Editing a minibinder against a Vibrionaceae DUF2787 protein

How can a small protein suit a surface where charged, polar and aromatic side chains sit close together? Burying a polar group costs it its water, so a binder must offer hydrogen bonds and opposite charges while also fitting the nonpolar patches. That is the problem posed by this mostly strand-and-loop site on a DUF2787 domain-containing protein from Vibrionaceae. Nothing here rests on binding measurements; every structure and outcome is a prediction.

Target sequence: MNKTMPHPLLVDYLNTLIKKLDIPGYASRVALNFRISEYYRSRTGFPPVEVQLERGPSHSSHSTWRIVFVTSFSYPTENASEVDVELYFNFLRGWFYQPDAERCNLHQPKVTALYQSYEVAFLRQLALNSFDIIQATITAIDHAKAATELPYKKEKNNYGQTYH

Starting design, an 88-residue minibinder: MTITATRTLTFDGDDETFTLTVEATNDDGAKTYRVTLTSDAGRSLTYTRPSASRQAFLLNDELRELFEEYPDAKDEFFALVAELRGEI

This is the structural model for those sequences.
Amino acid sequence: MNKTMPHPLLVDYLNTLIKKLDIPGYASRVALNFRISEYYRSRTGFPPVEVQLERGPSHSSHSTWRIVFVTSFSYPTENASEVDVELYFNFLRGWFYQPDAERCNLHQPKVTALYQSYEVAFLRQLALNSFDIIQATITAIDHAKAATELPYKKEKNNYGQTYH
Amino acid sequence: MTITATRTLTFDGDDETFTLTVEATNDDGAKTYRVTLTSDAGRSLTYTRPSASRQAFLLNDELRELFEEYPDAKDEFFALVAELRGEI
């Protein structure tokens, strides 16, 4: 077990969720932001999460989204007015980042154990429907597909759609 | 509460114009920063972050690469984000 990877259950869950969000066919990368509104009031409970996903080129009817990174945010100090990055797991680049340290190799045993523990907790919250706000943002598009789908339409919200 | 600000960027010796839009939202303590960067060549990049920190934005490779190409835009980007952060 020398490689840190998202569990298939998480990948399957997020792919099912993205299908419900009706993301345009030209979108090649999406960020999902999960939050529990009560967390911001009480500063307790499960903190907000961002997951970025991408899908491959449009050579075929491939619709499987792969996880690029998972980011956990929390209040860095008691007096902080907003959350900041607490944990950053980048599976595409093989990076792990946390505050006050240089980023390092994602596939170290200590990081693998940390991610697996974090992922179990995240999956538990998903199964319990704990997140009351889920926002989706298109962060990249396939320009070839966009040209064929939007030859005479320009909509201001092509990127950054939000779902609740 | 939601506030939006837009700033147009034109760099010396470069004909390309960039439009930077920041939408800052405070929903009972849950802060969100939606950032759109558009060139007059039709490219558009949008990011939504629960944090205004440099770390939260610069962990995104595409944004980091853009700021390496346009270093003055990096400072203007974070100046605008900080301005709106102070208003929500």

Each variant is made from, and compared with, the incumbent, meaning the best design so far. Edits are always to the binder, and residues of the other chain are labelled "target".

1. Q: In the binder's fourth strand, S44 has no steady target contact, while R49 lies against target E50 and forms a salt bridge with it. What does S44T/R49Y do? A: The calculation strongly disfavors it, and the starting design stays. T44 still finds no partner and Y49 only grazes target E50. The binder shifts, and its D27 loses a salt bridge to target R35. Removing the positive charge beside target E50 is a likely cause, though the two edits are not separated.

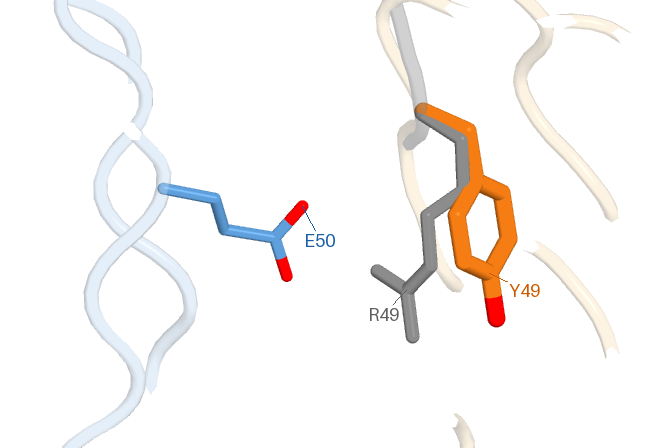
R49Y is shown with target E50, with the old side chain in gray, the new one in orange and the target in blue. Each close-up shows one of several predicted models, with close polar atoms joined by dashes; the discussion ignores those that don't recur across predictions.

2. Q: Binder loop residue S51 rests on target F73 and hydrogen-bonds to the backbone of target V83. How does S51Y fare? A: Predicted binding is greatly reduced, so the edit is dropped. Tyrosine still meets target F73, but the bond to target V83 goes. The pose moves, breaking the binder's salt bridges to target R35 and R29. The ring is probably too large for the space that serine fills.

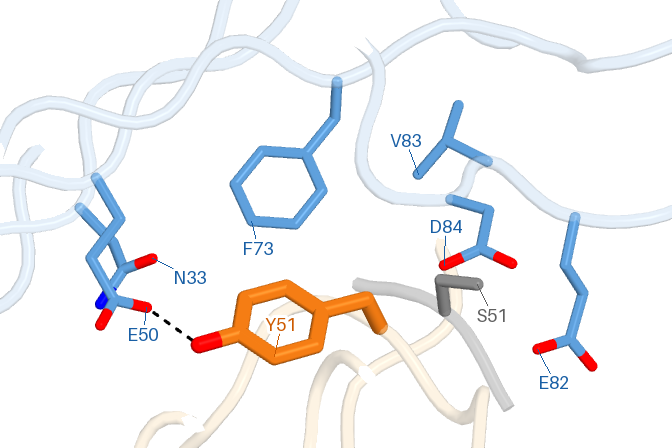
S51Y is shown with target N33, E50, F73, E82, V83 and D84.

3. Q: L59, in the binder's first helix, packs against target V85, Y88 and Y97, and its backbone hydrogen-bonds to target Y88. What follows from L59M? A: It is predicted to weaken binding, and leucine stays. Methionine reaches the same residues, but the backbone bond disappears. Its flexible, unbranched chain may seat the helix less precisely.

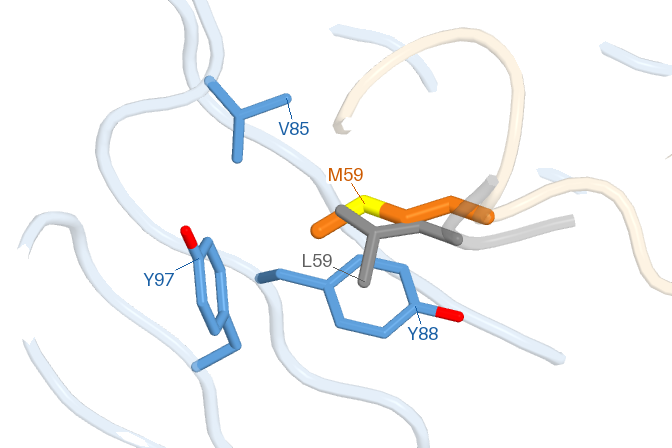
L59M is shown with target V85, Y88 and Y97.

4. Q: What happens with S51F, at the binder serine that touches target F73 and bonds to the backbone of target V83? A: The edit is predicted to destabilize the complex severely and is discarded. Phenylalanine keeps no steady target contact, even with the aromatic target F73. As with tyrosine, the ring seems not to fit, and this one has no hydroxyl to offer.

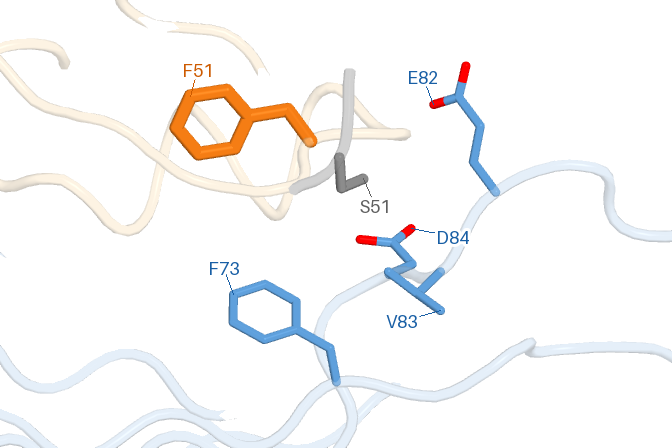
S51F is shown with target F73, E82, V83 and D84.

5. Q: T48, in the binder's fourth strand, both packs on and hydrogen-bonds to target T137. What is the effect of T48N? A: Predicted binding is improved, and this variant becomes the incumbent. Asparagine preserves those contacts, while its backbone gains a hydrogen bond to target N33. Since the new bond comes from the main chain, the benefit may lie in how the strand settles here, more than in the amide itself.

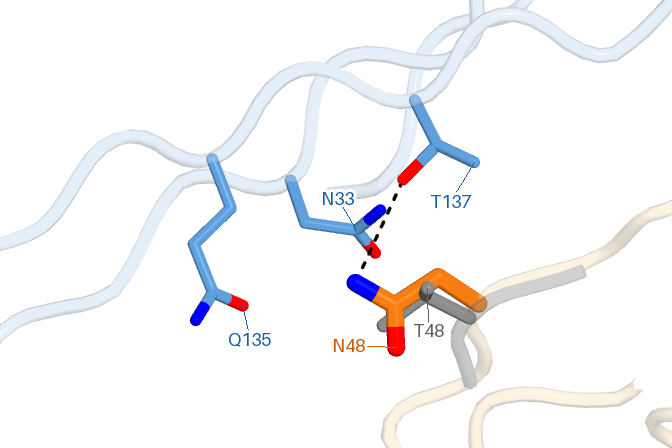
T48N is shown with target N33, Q135 and T137.

6. Q: Binder L59 still lies on target V85, Y88 and Y97, with its backbone bond to target Y88. How does the isomeric edit L59I compare? A: It is disfavored by the calculation and left behind. Isoleucine retains the bond and the packing with target Y88 but loses target V85 and Y97. Branching nearer the backbone probably covers this patch less well, and a new backbone bond from binder A52 to target E82 does not compensate.

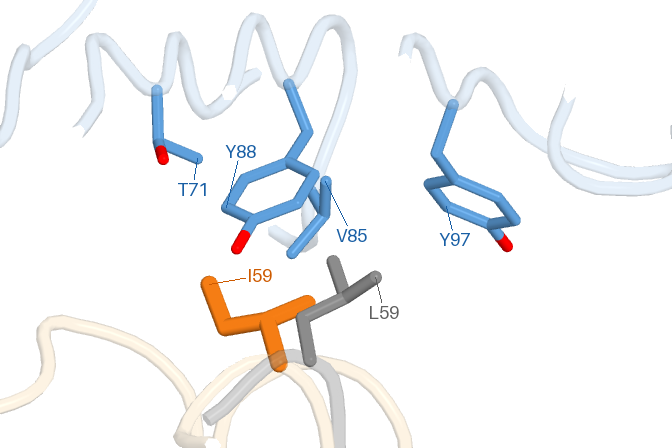
L59I is shown with target T71, V85, Y88 and Y97.

7. Q: S51N puts an amide where the binder's hydroxyl sits beside target F73 and the backbone of target V83. What is the result? A: It is predicted to weaken binding sharply, so serine remains. Asparagine still bonds to that backbone, but leaves target F73 to lie against target V83 and D84. Binder D27 also loses its salt bridge to target R35. The hydrogen bond alone is apparently insufficient, and small size seems to matter too.

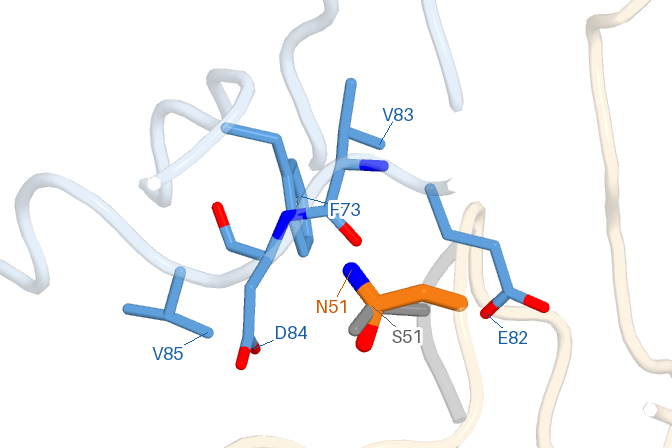
S51N is shown with target F73, E82, V83, D84 and V85.

8. Q: Binder R49 pairs with target E50, while V81, in the binder's third helix, has no steady target contact. What does R49K/V81L do? A: The pair is predicted to stabilize the complex, and the incumbent now carries T48N/R49K/V81L. Lysine maintains the packing and salt bridge, and L81 stays off the target. Binder K31 gains a hydrogen bond to the backbone of target S81, and binder S51 gains one to target E82. Binder N48 switches its bond from target T137 to Q135. Lysine may fit more neatly, or leucine may adjust the binder's own packing; neither can be credited alone.

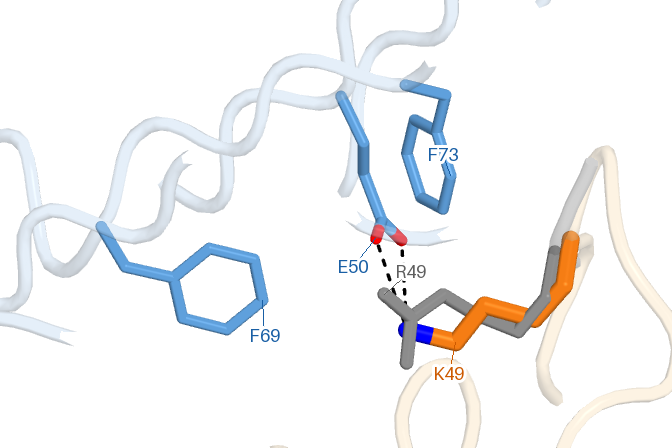
R49K is shown with target E50, F69 and F73.

9. Q: Binder loop residue D28 brushes target Y40 and R41, and D61 in the second helix forms a salt bridge with target R93. How does D28I/D61N fare? A: Predicted binding is essentially unchanged, and the incumbent stands. I28 only brushes target Y40, while N61 lies against target R93 without the charge pairing. That salt bridge may be worth little, as is common for pairs exposed to water, although the other edit could mask a cost.

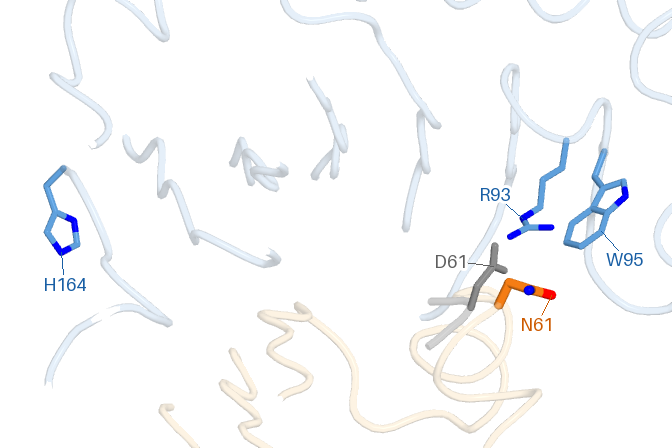
D61N is shown with target R93, W95 and H164.

10. Q: In the incumbent, L59 packs on target V85 and Y88 and keeps its backbone bond to the latter. What comes of L59R? A: The calculation disfavors it heavily, and it is rejected. The variant has no reliably predicted placement, so its contacts cannot be read. A long, charged side chain would plausibly be costly to bury on this largely nonpolar patch.

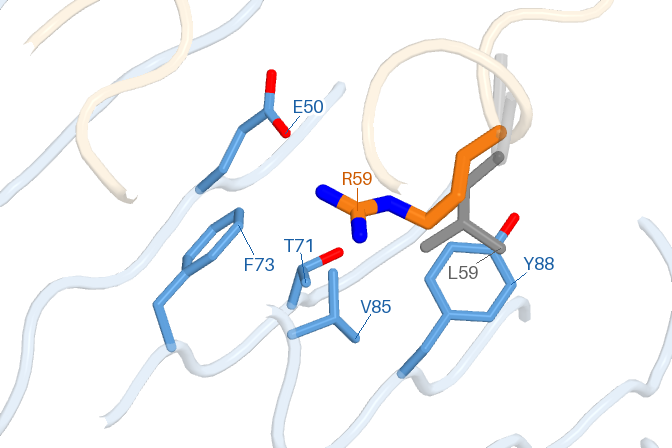
L59R, laid onto the incumbent's pose, is shown with target E50, T71, F73, V85 and Y88.

11. Q: L59G removes the binder side chain that meets target V85 and Y88. What does that do? A: Predicted binding is drastically reduced, and leucine is kept. Again the model cannot place the binder with confidence. Glycine presumably leaves the patch uncovered, and its flexibility may also loosen the helix.

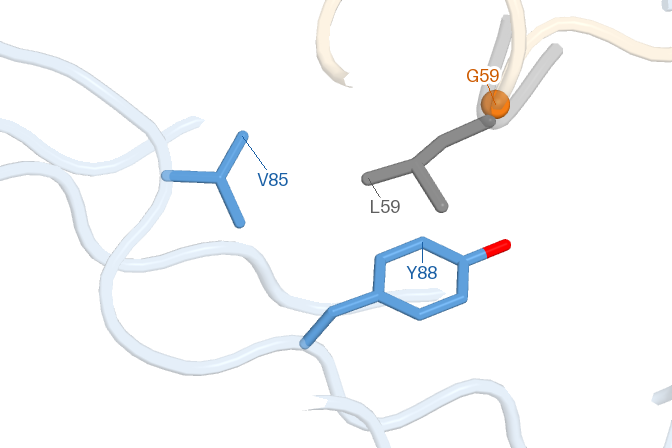
L59G, laid onto the incumbent's pose, is shown with target V85 and Y88.

12. Q: Binder S44 skims target Q161. Binder N48 rests on target T137, bonds to target Q135 and, through its backbone, bonds to target N33. What is the effect of S44V/N48T? A: The calculation has no clear preference, so neither edit is adopted. V44 packs against target Y159. T48 bonds to target T137 in place of Q135 and keeps the backbone bond to target N33, which therefore does not require asparagine. Either threonine serves equally well in this setting, or valine offsets a loss.

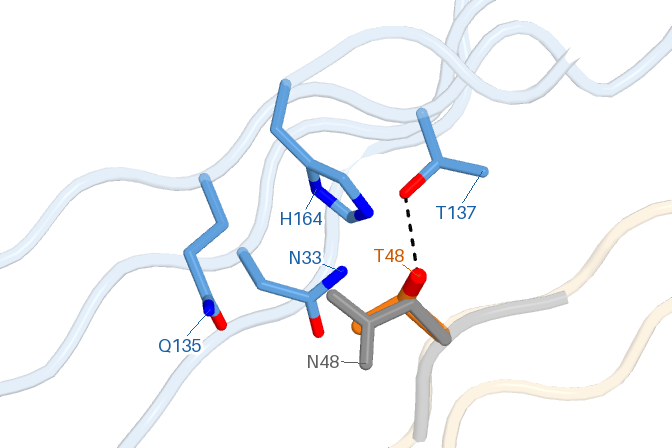
N48T is shown with target N33, Q135, T137 and H164.

13. Q: F18, in the binder's second strand, has no steady target contact, and A30 in the third lies against target R35 and Y40. What follows from F18E/A30K? A: Predicted binding stays about level, and the incumbent is retained. E18 remains off the target, while K30 packs on target Y40 and I133. The pose shifts: binder D27 loses its salt bridge to target R35, but binder K31 gains one to target E82. Such exchanges may roughly cancel.

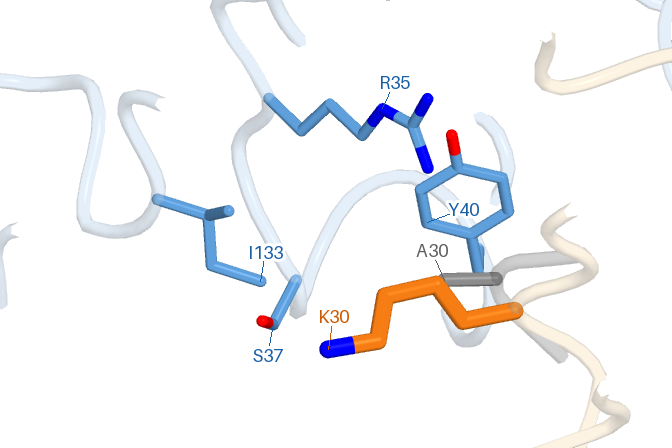
A30K is shown with target R35, S37, Y40 and I133.

14. Q: E62, in the binder's second helix, forms a salt bridge with target R29. How does E62Q compare? A: It is predicted neither to strengthen nor to weaken binding appreciably, and glutamate stays. Glutamine hardly reaches target R29, and binder S51 loses its bond to target E82. Because this edit stands alone, it suggests more directly that the salt bridge contributes little.

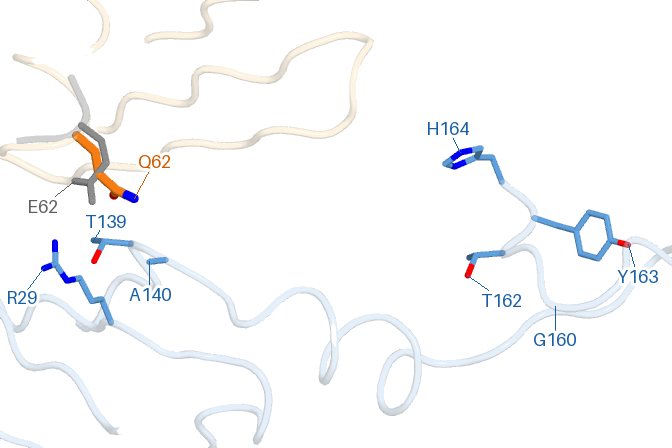
E62Q is shown with target R29, T139, A140, G160, T162, Y163 and H164.

15. Q: R34, in the binder's third strand, grazes target T137, and R64 in the second helix sits near the like-charged target R103. What does R34M/R64W do? A: The predicted stability of the complex is much the same, so the incumbent holds. M34 packs on target T137, and W64 has no steady target contact. Added packing and relief of repulsion might be expected to help, and the contacts do not explain why no gain appears.

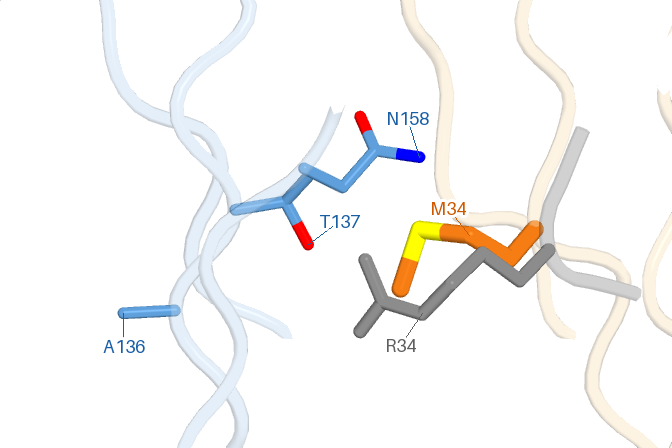
R34M is shown with target A136, T137 and N158.

The best design overall is T48N/R49K/V81L. The calculation favors it greatly over the starting design and models its interface with confidence.

Final sequence: MTITATRTLTFDGDDETFTLTVEATNDDGAKTYRVTLTSDAGRSLTYNKPSASRQAFLLNDELRELFEEYPDAKDEFFALLAELRGEI

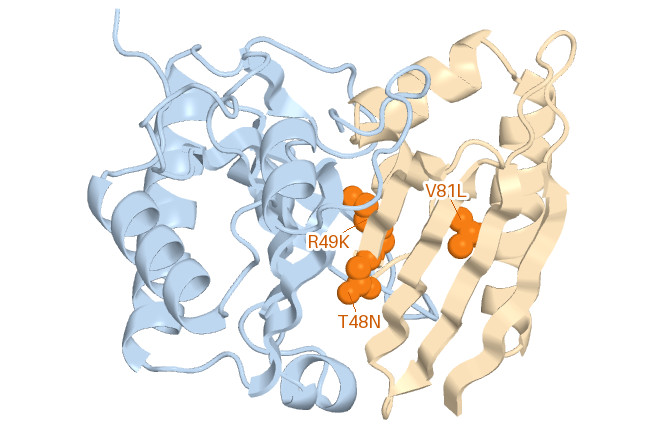
The final complex is shown with the target in pale blue, the binder in pale orange and the side chains that differ from the start as orange spheres.

For this target, the predictions favor a binder anchored by positions 48 to 51 and 59. Position 51 suits a small serine that can touch target F73 while bonding to the backbone of target V83. Position 59 suits leucine, shaped to cover target V85 and Y88 while its backbone bonds to the latter. Position 49 appears to want a positive charge facing target E50, with lysine in the best design. Position 48 takes a compact polar side chain near target Q135 and T137, with its backbone bonded to target N33; asparagine is favored in the starting context, though threonine matches it later alongside S44V.

The binder's salt bridges to target R29 and R93 look dispensable when removed separately, and the edits that add packing at positions 30, 34 and 44 bring no predicted gain in the pairs tried. The calculations argue against rings or an amide at 51, against methionine, isoleucine and especially arginine or glycine at 59, and, less certainly, against giving up the charge at 49.